# Mutations across a nanobody interface on a Hydrogenobaculum tetratricopeptide repeat protein

## The starting design and how it sits

The target was a tetratricopeptide repeat protein from an unclassified Hydrogenobaculum, possibly one domain of a longer chain. Such repeats are built from pairs of packed helices.

Target sequence: MDQNQSPLKKLLLQCELYVQTDEYDKAKACLEELNNLDVSKERKEDIEESLRILNYIIEIASEKRLGLAQAIANFNKFKNYLF

The binder was a nanobody, numbered sequentially along the chain shown rather than by an antibody scheme.

Starting design: QVQLVESGGGSAQPGGSLRLSCAVSGSGIYVYAGGWFRQAPGKQRELVARIDSVRGTINYADSVKGRFTISRDNGWNTVYLQSNSLKPEDSAVYYCNVGVLNGGGFRFGEYWGQGTQVTVSS

Structure prediction before any mutation:
Amino acid sequence: MDQNQSPLKKLLLQCELYVQTDEYDKAKACLEELNNLDVSKERKEDIEESLRILNYIIEIASEKRLGLAQAIANFNKFKNYLF
Amino acid sequence: QVQLVESGGGSAQPGGSLRLSCAVSGSGIYVYAGGWFRQAPGKQRELVARIDSVRGTINYADSVKGRFTISRDNGWNTVYLQSNSLKPEDSAVYYCNVGVLNGGGFRFGEYWGQGTQVTVSS
Repeated sequence: MDQNQSPLKKLLLQCELYVQTDEYDKAKACLEELNNLDVSKERKEDIEESLRILNYIIEIASEKRLGLAQAIANFNKFKNYLF
Repeated sequence: QVQLVESGGGSAQPGGSLRLSCAVSGSGIYVYAGGWFRQAPGKQRELVARIDSVRGTINYADSVKGRFTISRDNGWNTVYLQSNSLKPEDSAVYYCNVGVLNGGGFRFGEYWGQGTQVTVSS
């Protein structure tokens, strides 16, 4: 199947890049865009990969202390299940 | 809408085994984590076992390590708890719980079963 056909995965990879490069304002905007994304047509495999990317983003944003707490707050239930 | 149906509870002798099942159904959801909790009369609910497909981790309460095994099928249609070497202190209501992503709006949710009684005779 075609690469870059998952809007969810594409957006999350973009968010990852902004966090890795310390682009705080862009990272915040990107993470907040997730809240409005309809993922009902995503393939299960793309969802699973995307959740791994999201977990990684949360971990590195916390380590870098980028001040993204508000943007990540929508994912607290996700974080809480992963201990 | 998510529905969880627990089964496999009941009575056992000390040293016996029970296999608890949690059937998960719903449209437009993606399950990524599941777990079993228990609550005995007069006690707080406690984690028994938890499994996820994001980090690939499995966690057990110290009181059940080596005796209980959590698992799930590849589709997350069912979450299991194989409960071996049962003791009277394992008597409790066991609750299944899952973490899901709702697809319609990228929202995470938590759902609980109604519970199944496990009674181990003393």

All structures here were computed, and so were the effects on binding; nothing was measured in the laboratory.

In the starting model, all three binding loops touched the target. In CDR3, binder Phe106 packed on target Leu8, Leu34, Val39, Leu54 and Phe75, while Phe108 packed on Leu51, Leu54, Phe75 and Phe78. Val54 and Arg55 in CDR2 lay over target residues including Asn55 and Leu82. In CDR1, Tyr30 packed on Lys44 and Ile47, and Tyr32 reached Leu51, Phe78, Tyr81 and Leu82.

## CDR3 against the helical face

The first mutant combined Val98 to Met with Arg107 to Leu. Val98 had only grazed target Tyr81, whereas the Arg107 side chain packed on Asn35 and hydrogen-bonded to its backbone. The predicted effect was strongly negative, and the starting design remained the best design so far. Neither new residue kept a steady contact with the target. Leucine's side chain cannot form hydrogen bonds, which probably contributed, although the pair does not separate the two mutations.

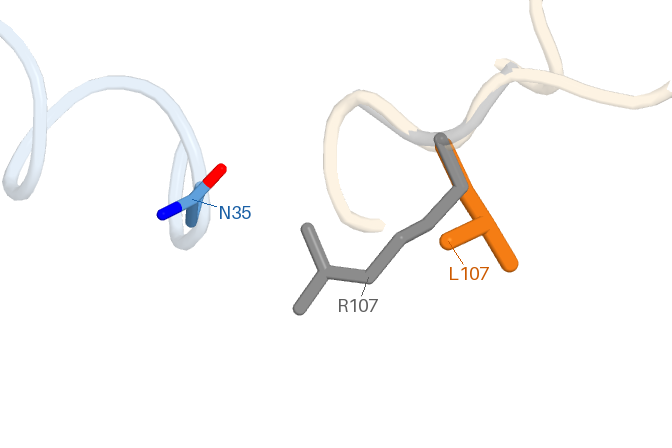
Close-up of Arg107 to Leu beside target Asn35, with the old side chain in gray, the new one in orange and the target residue in blue. Only one of the repeated predictions is pictured each time, with dashes for its possible hydrogen bonds; the text follows the consensus of the predictions, so the two can differ.

The next mutant carried Gly99 to Val, Gly103 to Asn and Phe108 to Gln. Gly99 had touched Tyr81 lightly, Gly103 had paired backbone to backbone with Val39 and Ser40, and Phe108 had packed on Leu51, Leu54, Phe75 and Phe78. Again the predicted effect was strongly negative, so nothing was carried forward. The computed complex was too uncertain to assign new contacts. Replacing an aromatic ring with a polar side chain among these hydrophobic residues was a likely contributor, but three mutations were made together.

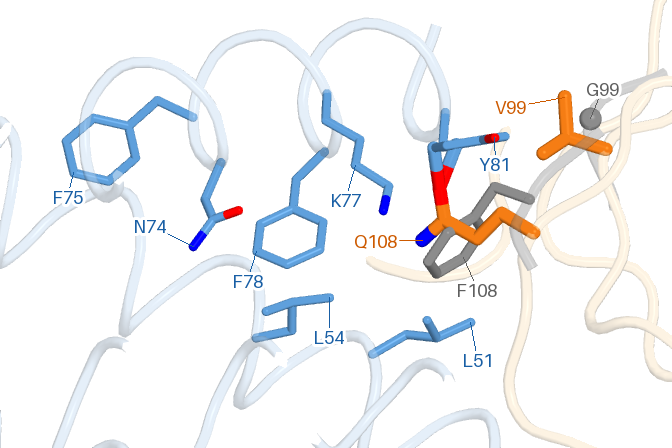
Close-up of Phe108 to Gln and Gly99 to Val, with target Leu51, Leu54, Asn74, Phe75, Lys77, Phe78 and Tyr81.

Phe106 to Glu and Phe108 to Val came next, altering both CDR3 aromatics at once. Phe106 had covered Leu8, Leu34, Val39, Leu54 and Phe75; Phe108 had the contacts just described. A strongly negative effect was predicted, and the best design so far was unchanged. No dependable placement emerged for this mutant. Glutamate would bring charge to a greasy surface and valine would fill less space than phenylalanine, so both changes plausibly hurt.

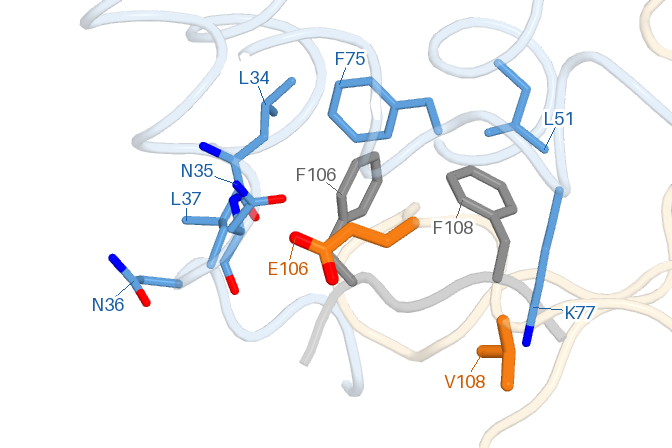
Close-up of Phe106 to Glu and Phe108 to Val, laid onto the earlier design's pose, with target Leu34, Asn35, Asn36, Leu37, Leu51, Phe75 and Lys77.

## CDR1 and CDR2 with their CDR3 neighbours

In another mutant, Val54 to Gln was paired with Arg107 to Gln. Val54 had packed on Leu51, Arg52, Asn55, Phe78 and Leu82, and Arg107 had held Asn35 as before. The predicted effect was negative, and the best design so far stayed in place. Gln54 kept contact with Leu51, Phe78 and Leu82, and its side chain gained a hydrogen bond to the Arg52 backbone. Gln107, however, only grazed Asn35, and Ser53 lost its backbone hydrogen bond to Arg52. The new bond may not have repaid the polar group's cost among hydrophobic neighbours.

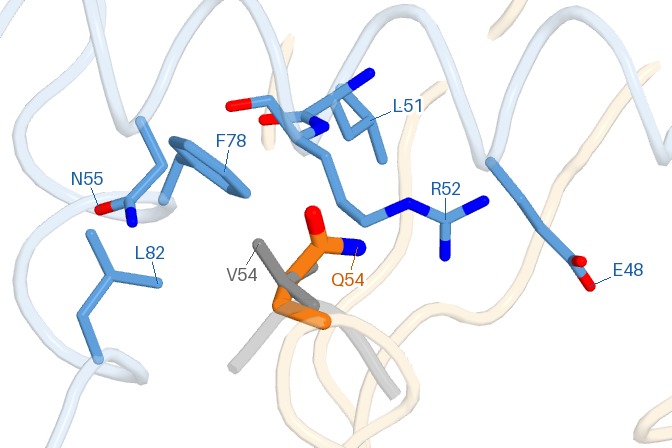
Close-up of Val54 to Gln, with target Glu48, Leu51, Arg52, Asn55, Phe78 and Leu82.

The following mutant joined Tyr30 to Phe with Glu110 to Asp. Tyr30 packed on Lys44 and Ile47, while Glu110 packed on Tyr81. The predicted effect was neutral, and the mutant was not carried forward. Phe30 kept the old contacts and added Ser40; Asp110 still packed on Tyr81 and also hydrogen-bonded to it. Arg55 lost its hydrogen bond to Asn55. The similar result probably reflects how conservative both mutations were, each preserving the ring or the negative charge.

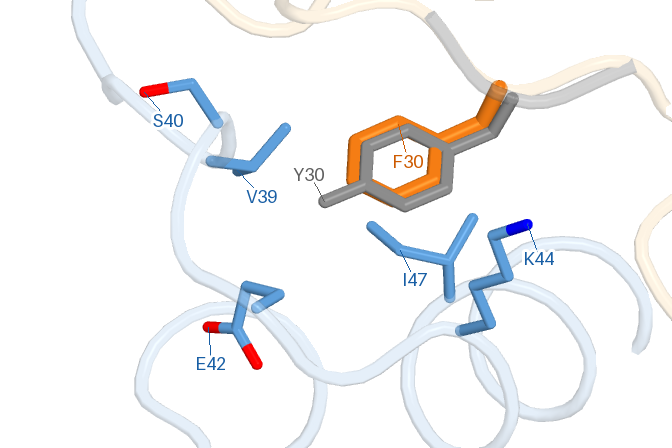
Close-up of Tyr30 to Phe, with target Val39, Ser40, Glu42, Lys44 and Ile47.

Three mutations followed together: Asp52 to Asn, Thr57 to Gln and Gly109 to Ser. Asp52 had packed on Leu82, Thr57 had no steady target contact, and Gly109 had brushed Lys77. The predicted effect was positive, and this mutant became the best design so far. Asn52 kept Leu82 and hydrogen-bonded through its side chain to the Tyr81 backbone. Gln57 packed on Phe83 and bonded to its backbone, whereas Ser109 made no steady contact. The new polar contacts in CDR2 may explain the gain, though the three mutations were not separated.

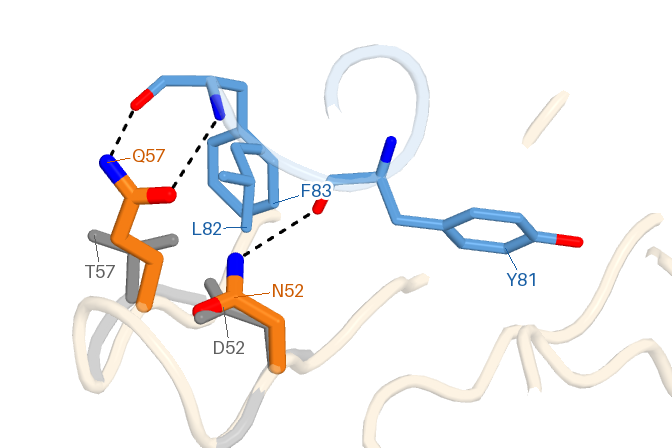
Close-up of Asp52 to Asn and Thr57 to Gln, with target Tyr81, Leu82 and Phe83.

Built on that design, the next mutant changed Tyr32 to Ile, Val54 to Lys and Gln57 to Phe. Tyr32 packed on Leu51, Phe78 and Tyr81; Val54 held its hydrophobic neighbours and Asn55; Gln57 had its newly formed contacts with Phe83. The predicted effect was strongly negative, leaving the best design so far as it was. The model gave no trustworthy arrangement of the altered side chains. A lysine charge beside Leu51 and Phe78 was a plausible problem, but the loss cannot be assigned to it alone.

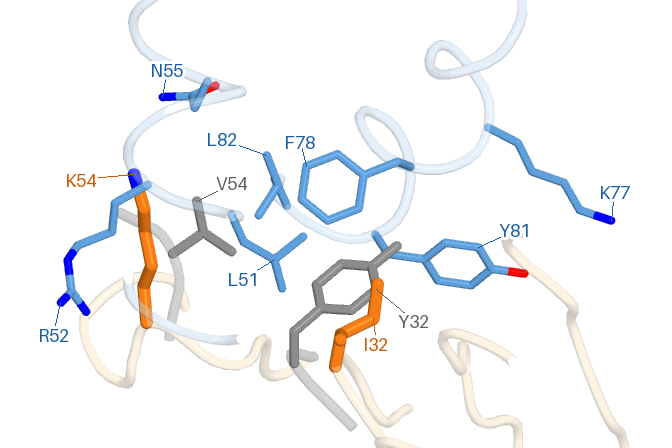
Close-up of Val54 to Lys and Tyr32 to Ile, with target Leu51, Arg52, Asn55, Lys77, Phe78, Tyr81 and Leu82.

Arg55 to Phe was then combined with Gly103 to Thr. Arg55 had a salt bridge with Glu59, hydrogen bonds to Asn55 and the Phe83 backbone, and packing on Asn55 and Leu82. Gly103 had backbone pairing with Val39 and Ser40. The predicted effect was positive, and both mutations were carried forward in the new best design so far. Phe55 packed on Arg52, Asn55 and Leu82, while Thr103 kept the backbone pairing and added side-chain packing. Elsewhere, Tyr30 gained a hydrogen bond to Glu48. The added hydrophobic and side-chain packing may have outweighed the lost salt bridge.

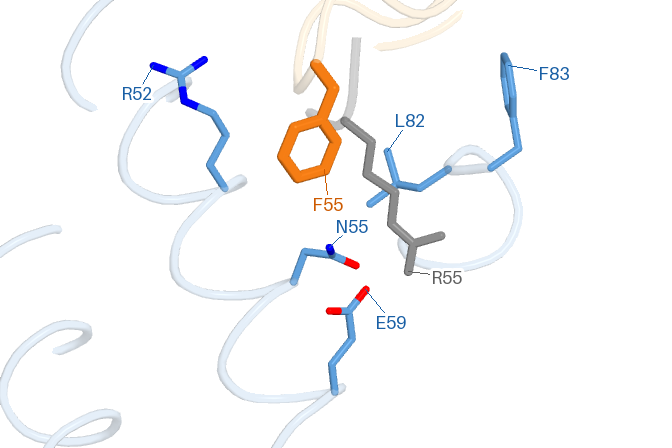
Close-up of Arg55 to Phe, with target Arg52, Asn55, Glu59, Leu82 and Phe83.

## The centre of CDR2 and the facing CDR3 residues

Ser53 to Gly and Leu101 to Val made up the next mutant. Ser53 lightly touched Glu48 and Arg52, and Leu101 did the same with Val39 and Ile47. The predicted effect was strongly negative, so the best design so far was retained. Gly53 had no steady contact, yet Val101 packed on Leu51 and Phe106 gained contact with Leu12. Val54 lost Leu82, and Val98 lost its backbone hydrogen bond to Tyr81. These mixed changes do not fully explain so large a drop.

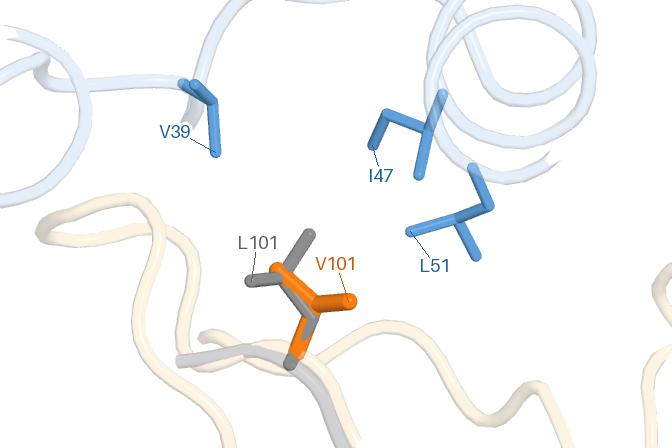
Close-up of Leu101 to Val, with target Val39, Ile47 and Leu51.

A further mutant placed larger aromatics at two positions, Asn52 to Phe and Asn97 to Trp. The Asn52 side chain bonded to the Tyr81 backbone and packed on Leu82; Asn97 hydrogen-bonded to Tyr81 and packed on it. The predicted effect was strongly negative, and neither mutation was kept. The resulting interface could not be placed with confidence. Bulk and the loss of the asparagines' polar groups may both have mattered.

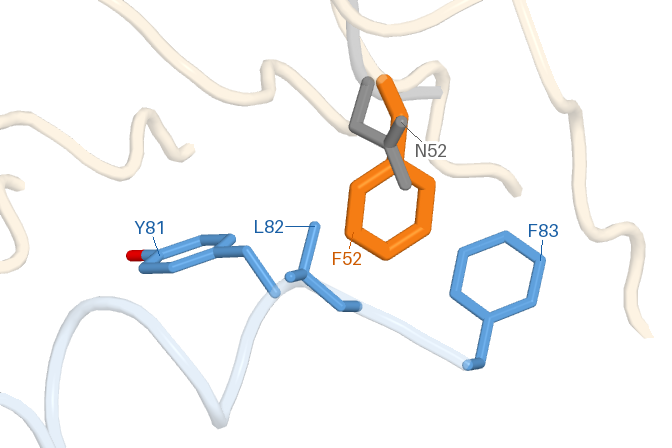
Close-up of Asn52 to Phe, laid onto the earlier design's pose, with target Tyr81, Leu82 and Phe83.

Asn52 was altered again, this time to Thr, alongside Ile58 to Met. Asn52 had the same contacts as before, and Ile58 lightly touched Phe83. Once more the predicted effect was strongly negative, with no change to the best design so far. Thr52 still packed on Leu82 but lost the bond to the Tyr81 backbone, and Met58 had no steady contact. Gln57 also lost Phe83, while Arg50 swapped its packing there for a hydrogen bond to the Asn80 backbone. Threonine's shorter side chain may have weakened this polar edge.

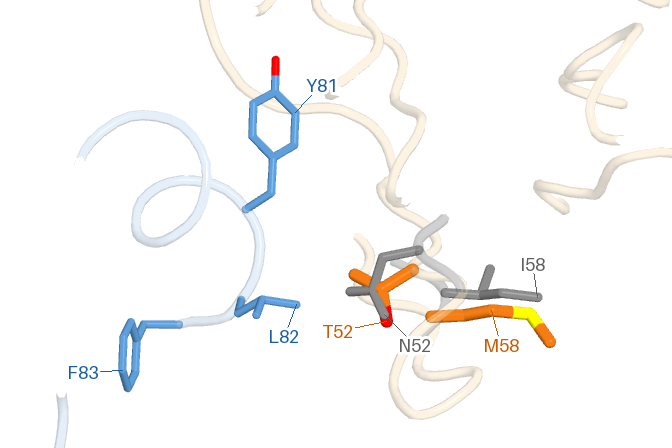
Close-up of Asn52 to Thr and Ile58 to Met, with target Tyr81, Leu82 and Phe83.

## The aromatic contacts of CDR3

The next mutant brought Gly105 to Leu and Phe106 to Pro. Gly105 grazed Leu34, Asn35, Asn36 and Leu37. Phe106 packed on Leu8, Leu34, Val39, Leu51, Leu54 and Phe75, and paired through its backbone with Leu37. A strongly negative effect was predicted, and the best design so far stood. Leu105 packed on Asn35, but Pro106 had no steady contact. Arg107 gained hydrogen bonds to the Leu34 and Leu37 backbones as Thr103 lost its pairing with Val39 and Ser40. Proline's lack of an aromatic ring likely contributed to the lost hydrophobic contact.

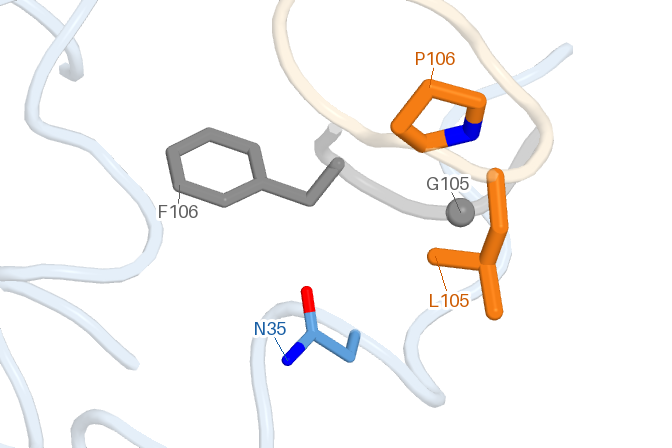
Close-up of Phe106 to Pro and Gly105 to Leu, with the old binder laid onto the new pose and target Asn35 shown.

Phe106 to Trp was tested with Ser109 to Thr. Phe106 had the contacts just listed, and Ser109 only brushed Lys77. The predicted effect was negative, so the mutant was set aside. Trp106 retained most of the hydrophobic contacts and added Asn35, but lost Leu54 and the backbone bond to Leu37. Thr109 made no steady contact. Tryptophan's greater size may have fitted less well than phenylalanine's.

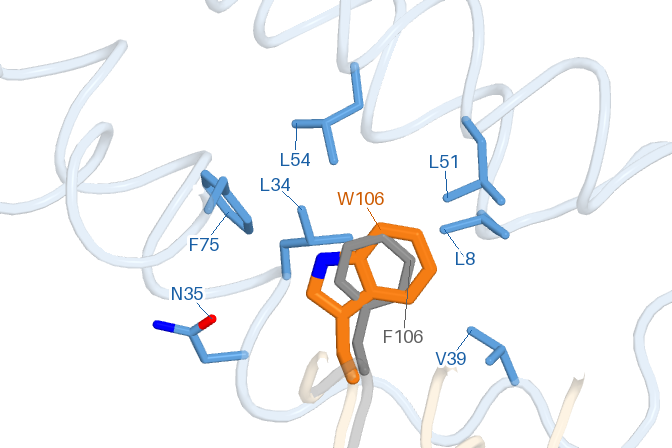
Close-up of Phe106 to Trp, with target Leu8, Leu34, Asn35, Val39, Leu51, Leu54 and Phe75.

Another triple mutant contained Phe55 to Ser, Ile58 to Leu and Phe108 to Asp. Phe55 packed on Arg52, Asn55 and Leu82, Ile58 grazed Phe83, and Phe108 covered Leu51, Leu54, Phe75 and Phe78. The predicted effect was strongly negative, and the best design so far was kept. Its contacts could not be read reliably. Losing two aromatic rings, one to a charged residue facing hydrophobic neighbours, was the likeliest burden.

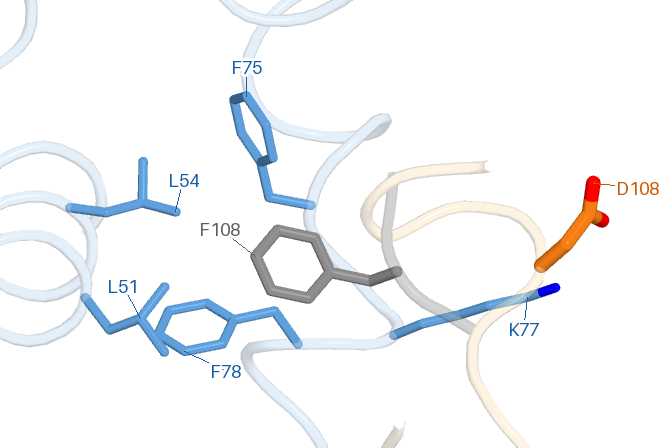
Close-up of Phe108 to Asp, laid onto the earlier design's pose, with target Leu51, Leu54, Phe75, Lys77 and Phe78.

Tyr32 to Phe and Phe106 to Leu followed. Tyr32 packed on Leu51, Phe78 and Tyr81, while Phe106 had its broad hydrophobic contacts and backbone bond to Leu37. The predicted effect was negative, and neither mutation was carried forward. Phe32 kept all its neighbours. Leu106 kept Leu8, Leu34 and Phe75 but lost Val39, Leu51 and Leu54, and its backbone bond shifted to Leu34. The smaller, non-aromatic side chain at 106 probably covered the surface less well.

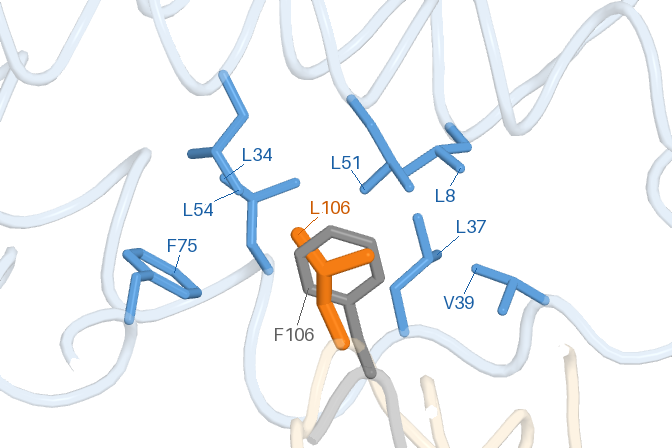
Close-up of Phe106 to Leu, with target Leu8, Leu34, Leu37, Val39, Leu51, Leu54 and Phe75.

## Contacts spread across the three loops

Ser53 and Leu101 were revisited together, both changed to Ile. Their original contacts were slight, to Glu48 and Arg52 for Ser53 and to Val39 and Ile47 for Leu101. The predicted effect was negative, and the best design so far did not change. Ile53 packed on Glu48 and Ile101 on Leu51, but Asn52 and Phe55 lost Leu82, and Asn97 lost its packing on Tyr81. The new local contacts may not have compensated for those losses.

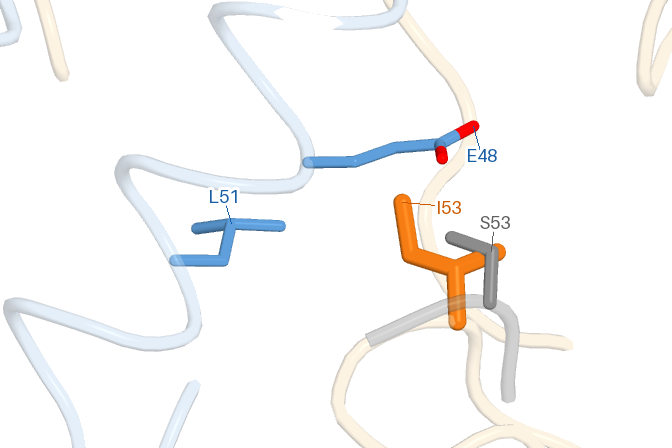
Close-up of Ser53 to Ile, with target Glu48 and Leu51.

Asn59 to Tyr was paired with Glu110 to Val. Asn59 packed on Phe83 and Glu110 on Tyr81. The predicted effect was negative, and the existing design was retained. Both replacements kept those packing contacts. However, the Asn52 side chain and the Val98 backbone each lost a hydrogen bond to Tyr81, a plausible source of the decline that cannot be traced to either mutation.

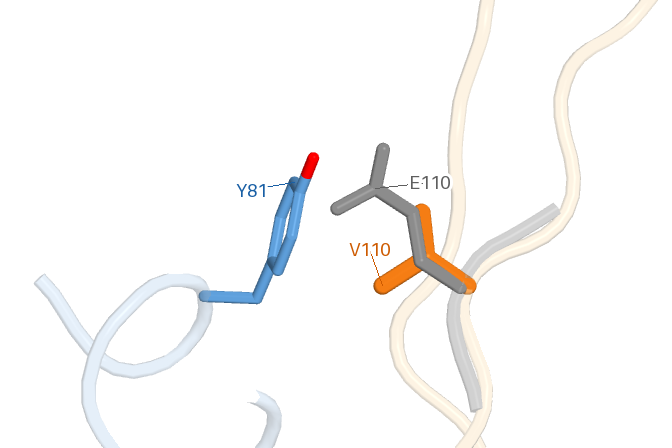
Close-up of Glu110 to Val, with target Tyr81.

Val54 to Leu then accompanied Arg107 to Gln. Val54 packed on Leu51, Arg52 and Leu82 and used its backbone to bond to Arg52; Arg107 now only grazed Asn35. The predicted effect was neutral, and the mutant was not adopted. Leu54 kept Leu51 and the backbone bond, exchanging other packing for Glu48 and Phe78. Gln107 bonded to the Asn35 backbone, while Tyr30 lost its bond to Glu48. Keeping position 54 hydrophobic may have helped these gains and losses balance.

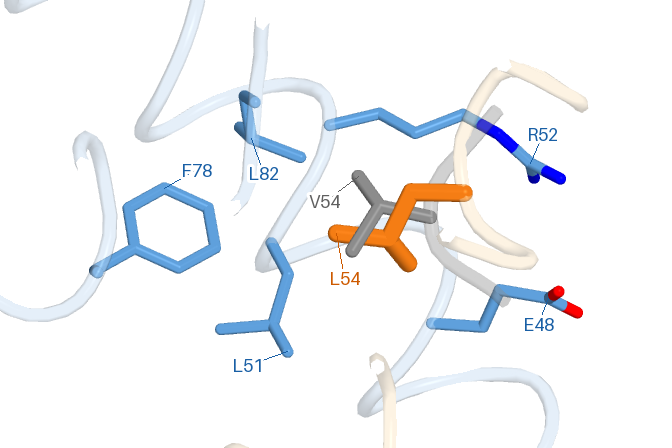
Close-up of Val54 to Leu, with target Glu48, Leu51, Arg52, Phe78 and Leu82.

The next mutant combined Tyr32 to Gln, Arg50 to Tyr and Phe108 to Leu. Tyr32 packed on Leu51, Phe78 and Tyr81, Arg50 on Phe83, and Phe108 on its usual hydrophobic group. The predicted effect was strongly negative, and the best design so far again remained. No confident set of replacement contacts was available. The loss of aromatic rings at 32 and 108 may have been costly, but the mutations were not isolated.

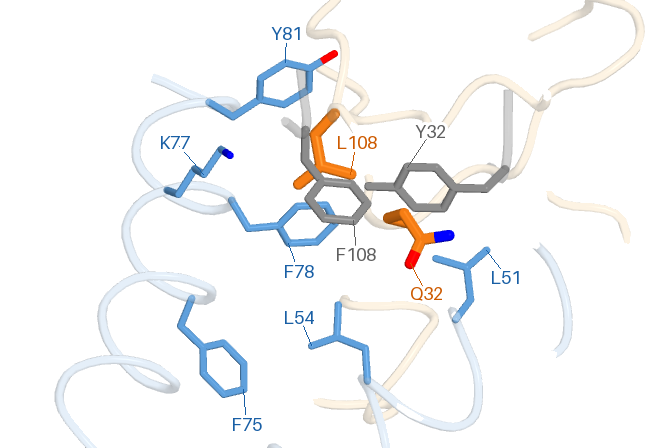
Close-up of Phe108 to Leu and Tyr32 to Gln, with target Leu51, Leu54, Phe75, Lys77, Phe78 and Tyr81.

## The overall best design

The overall best was the mutant that added Arg55 to Phe and Gly103 to Thr to the earlier Asp52 to Asn, Thr57 to Gln and Gly109 to Ser. Its predicted effect was positive relative to the start, and its modelled interface was confident.

Final design: QVQLVESGGGSAQPGGSLRLSCAVSGSGIYVYAGGWFRQAPGKQRELVARINSVFGQINYADSVKGRFTISRDNGWNTVYLQSNSLKPEDSAVYYCNVGVLNTGGFRFSEYWGQGTQVTVSS

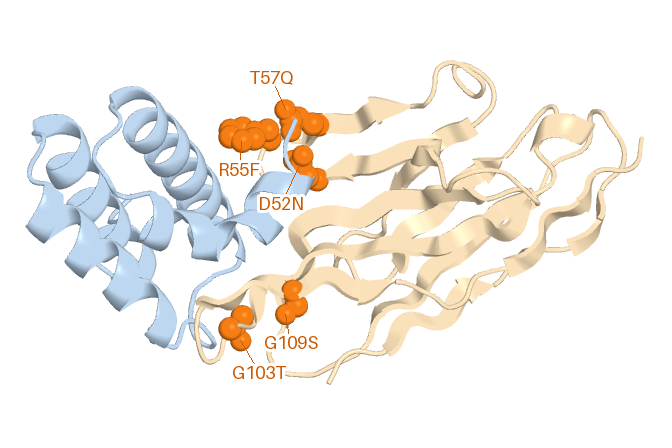
The whole final complex, with the target in pale blue, the binder in pale orange and the side chains that differ from the start as orange spheres.

## What this target wants from a binder

The predictions favor phenylalanine at binder positions 106 and 108, against the target's Leu8, Leu34, Leu51, Leu54, Phe75 and Phe78. Every replacement tried at either position came in a mutant with a negative predicted effect. At 106, Trp and Leu accompanied smaller declines than Glu or Pro, but partner mutations limit the comparison. Polar or charged groups look risky at both positions.

In CDR2, the predictions favor a medium-sized hydrophobic residue at 54: Leu accompanied a neutral result, whereas Gln and Lys appeared in negative ones. Asn52 and Gln57 suit the exposed backbone at Tyr81 and Phe83, and Phe55 suits the Leu82 region, though each arrived with other mutations. Larger or shorter replacements for Asn52 were not supported.

Tyr32 is best kept, with the doubt that all its replacements had partners. Tyr30 tolerated Phe alongside Glu110 to Asp, so its hydroxyl appears less important. Thr103 is favored for combining backbone pairing with side-chain packing. Gln107 can be acceptable, depending on its partners. Ser53 and Leu101 deserve caution: their changes coincided with losses that local contacts did not fully explain.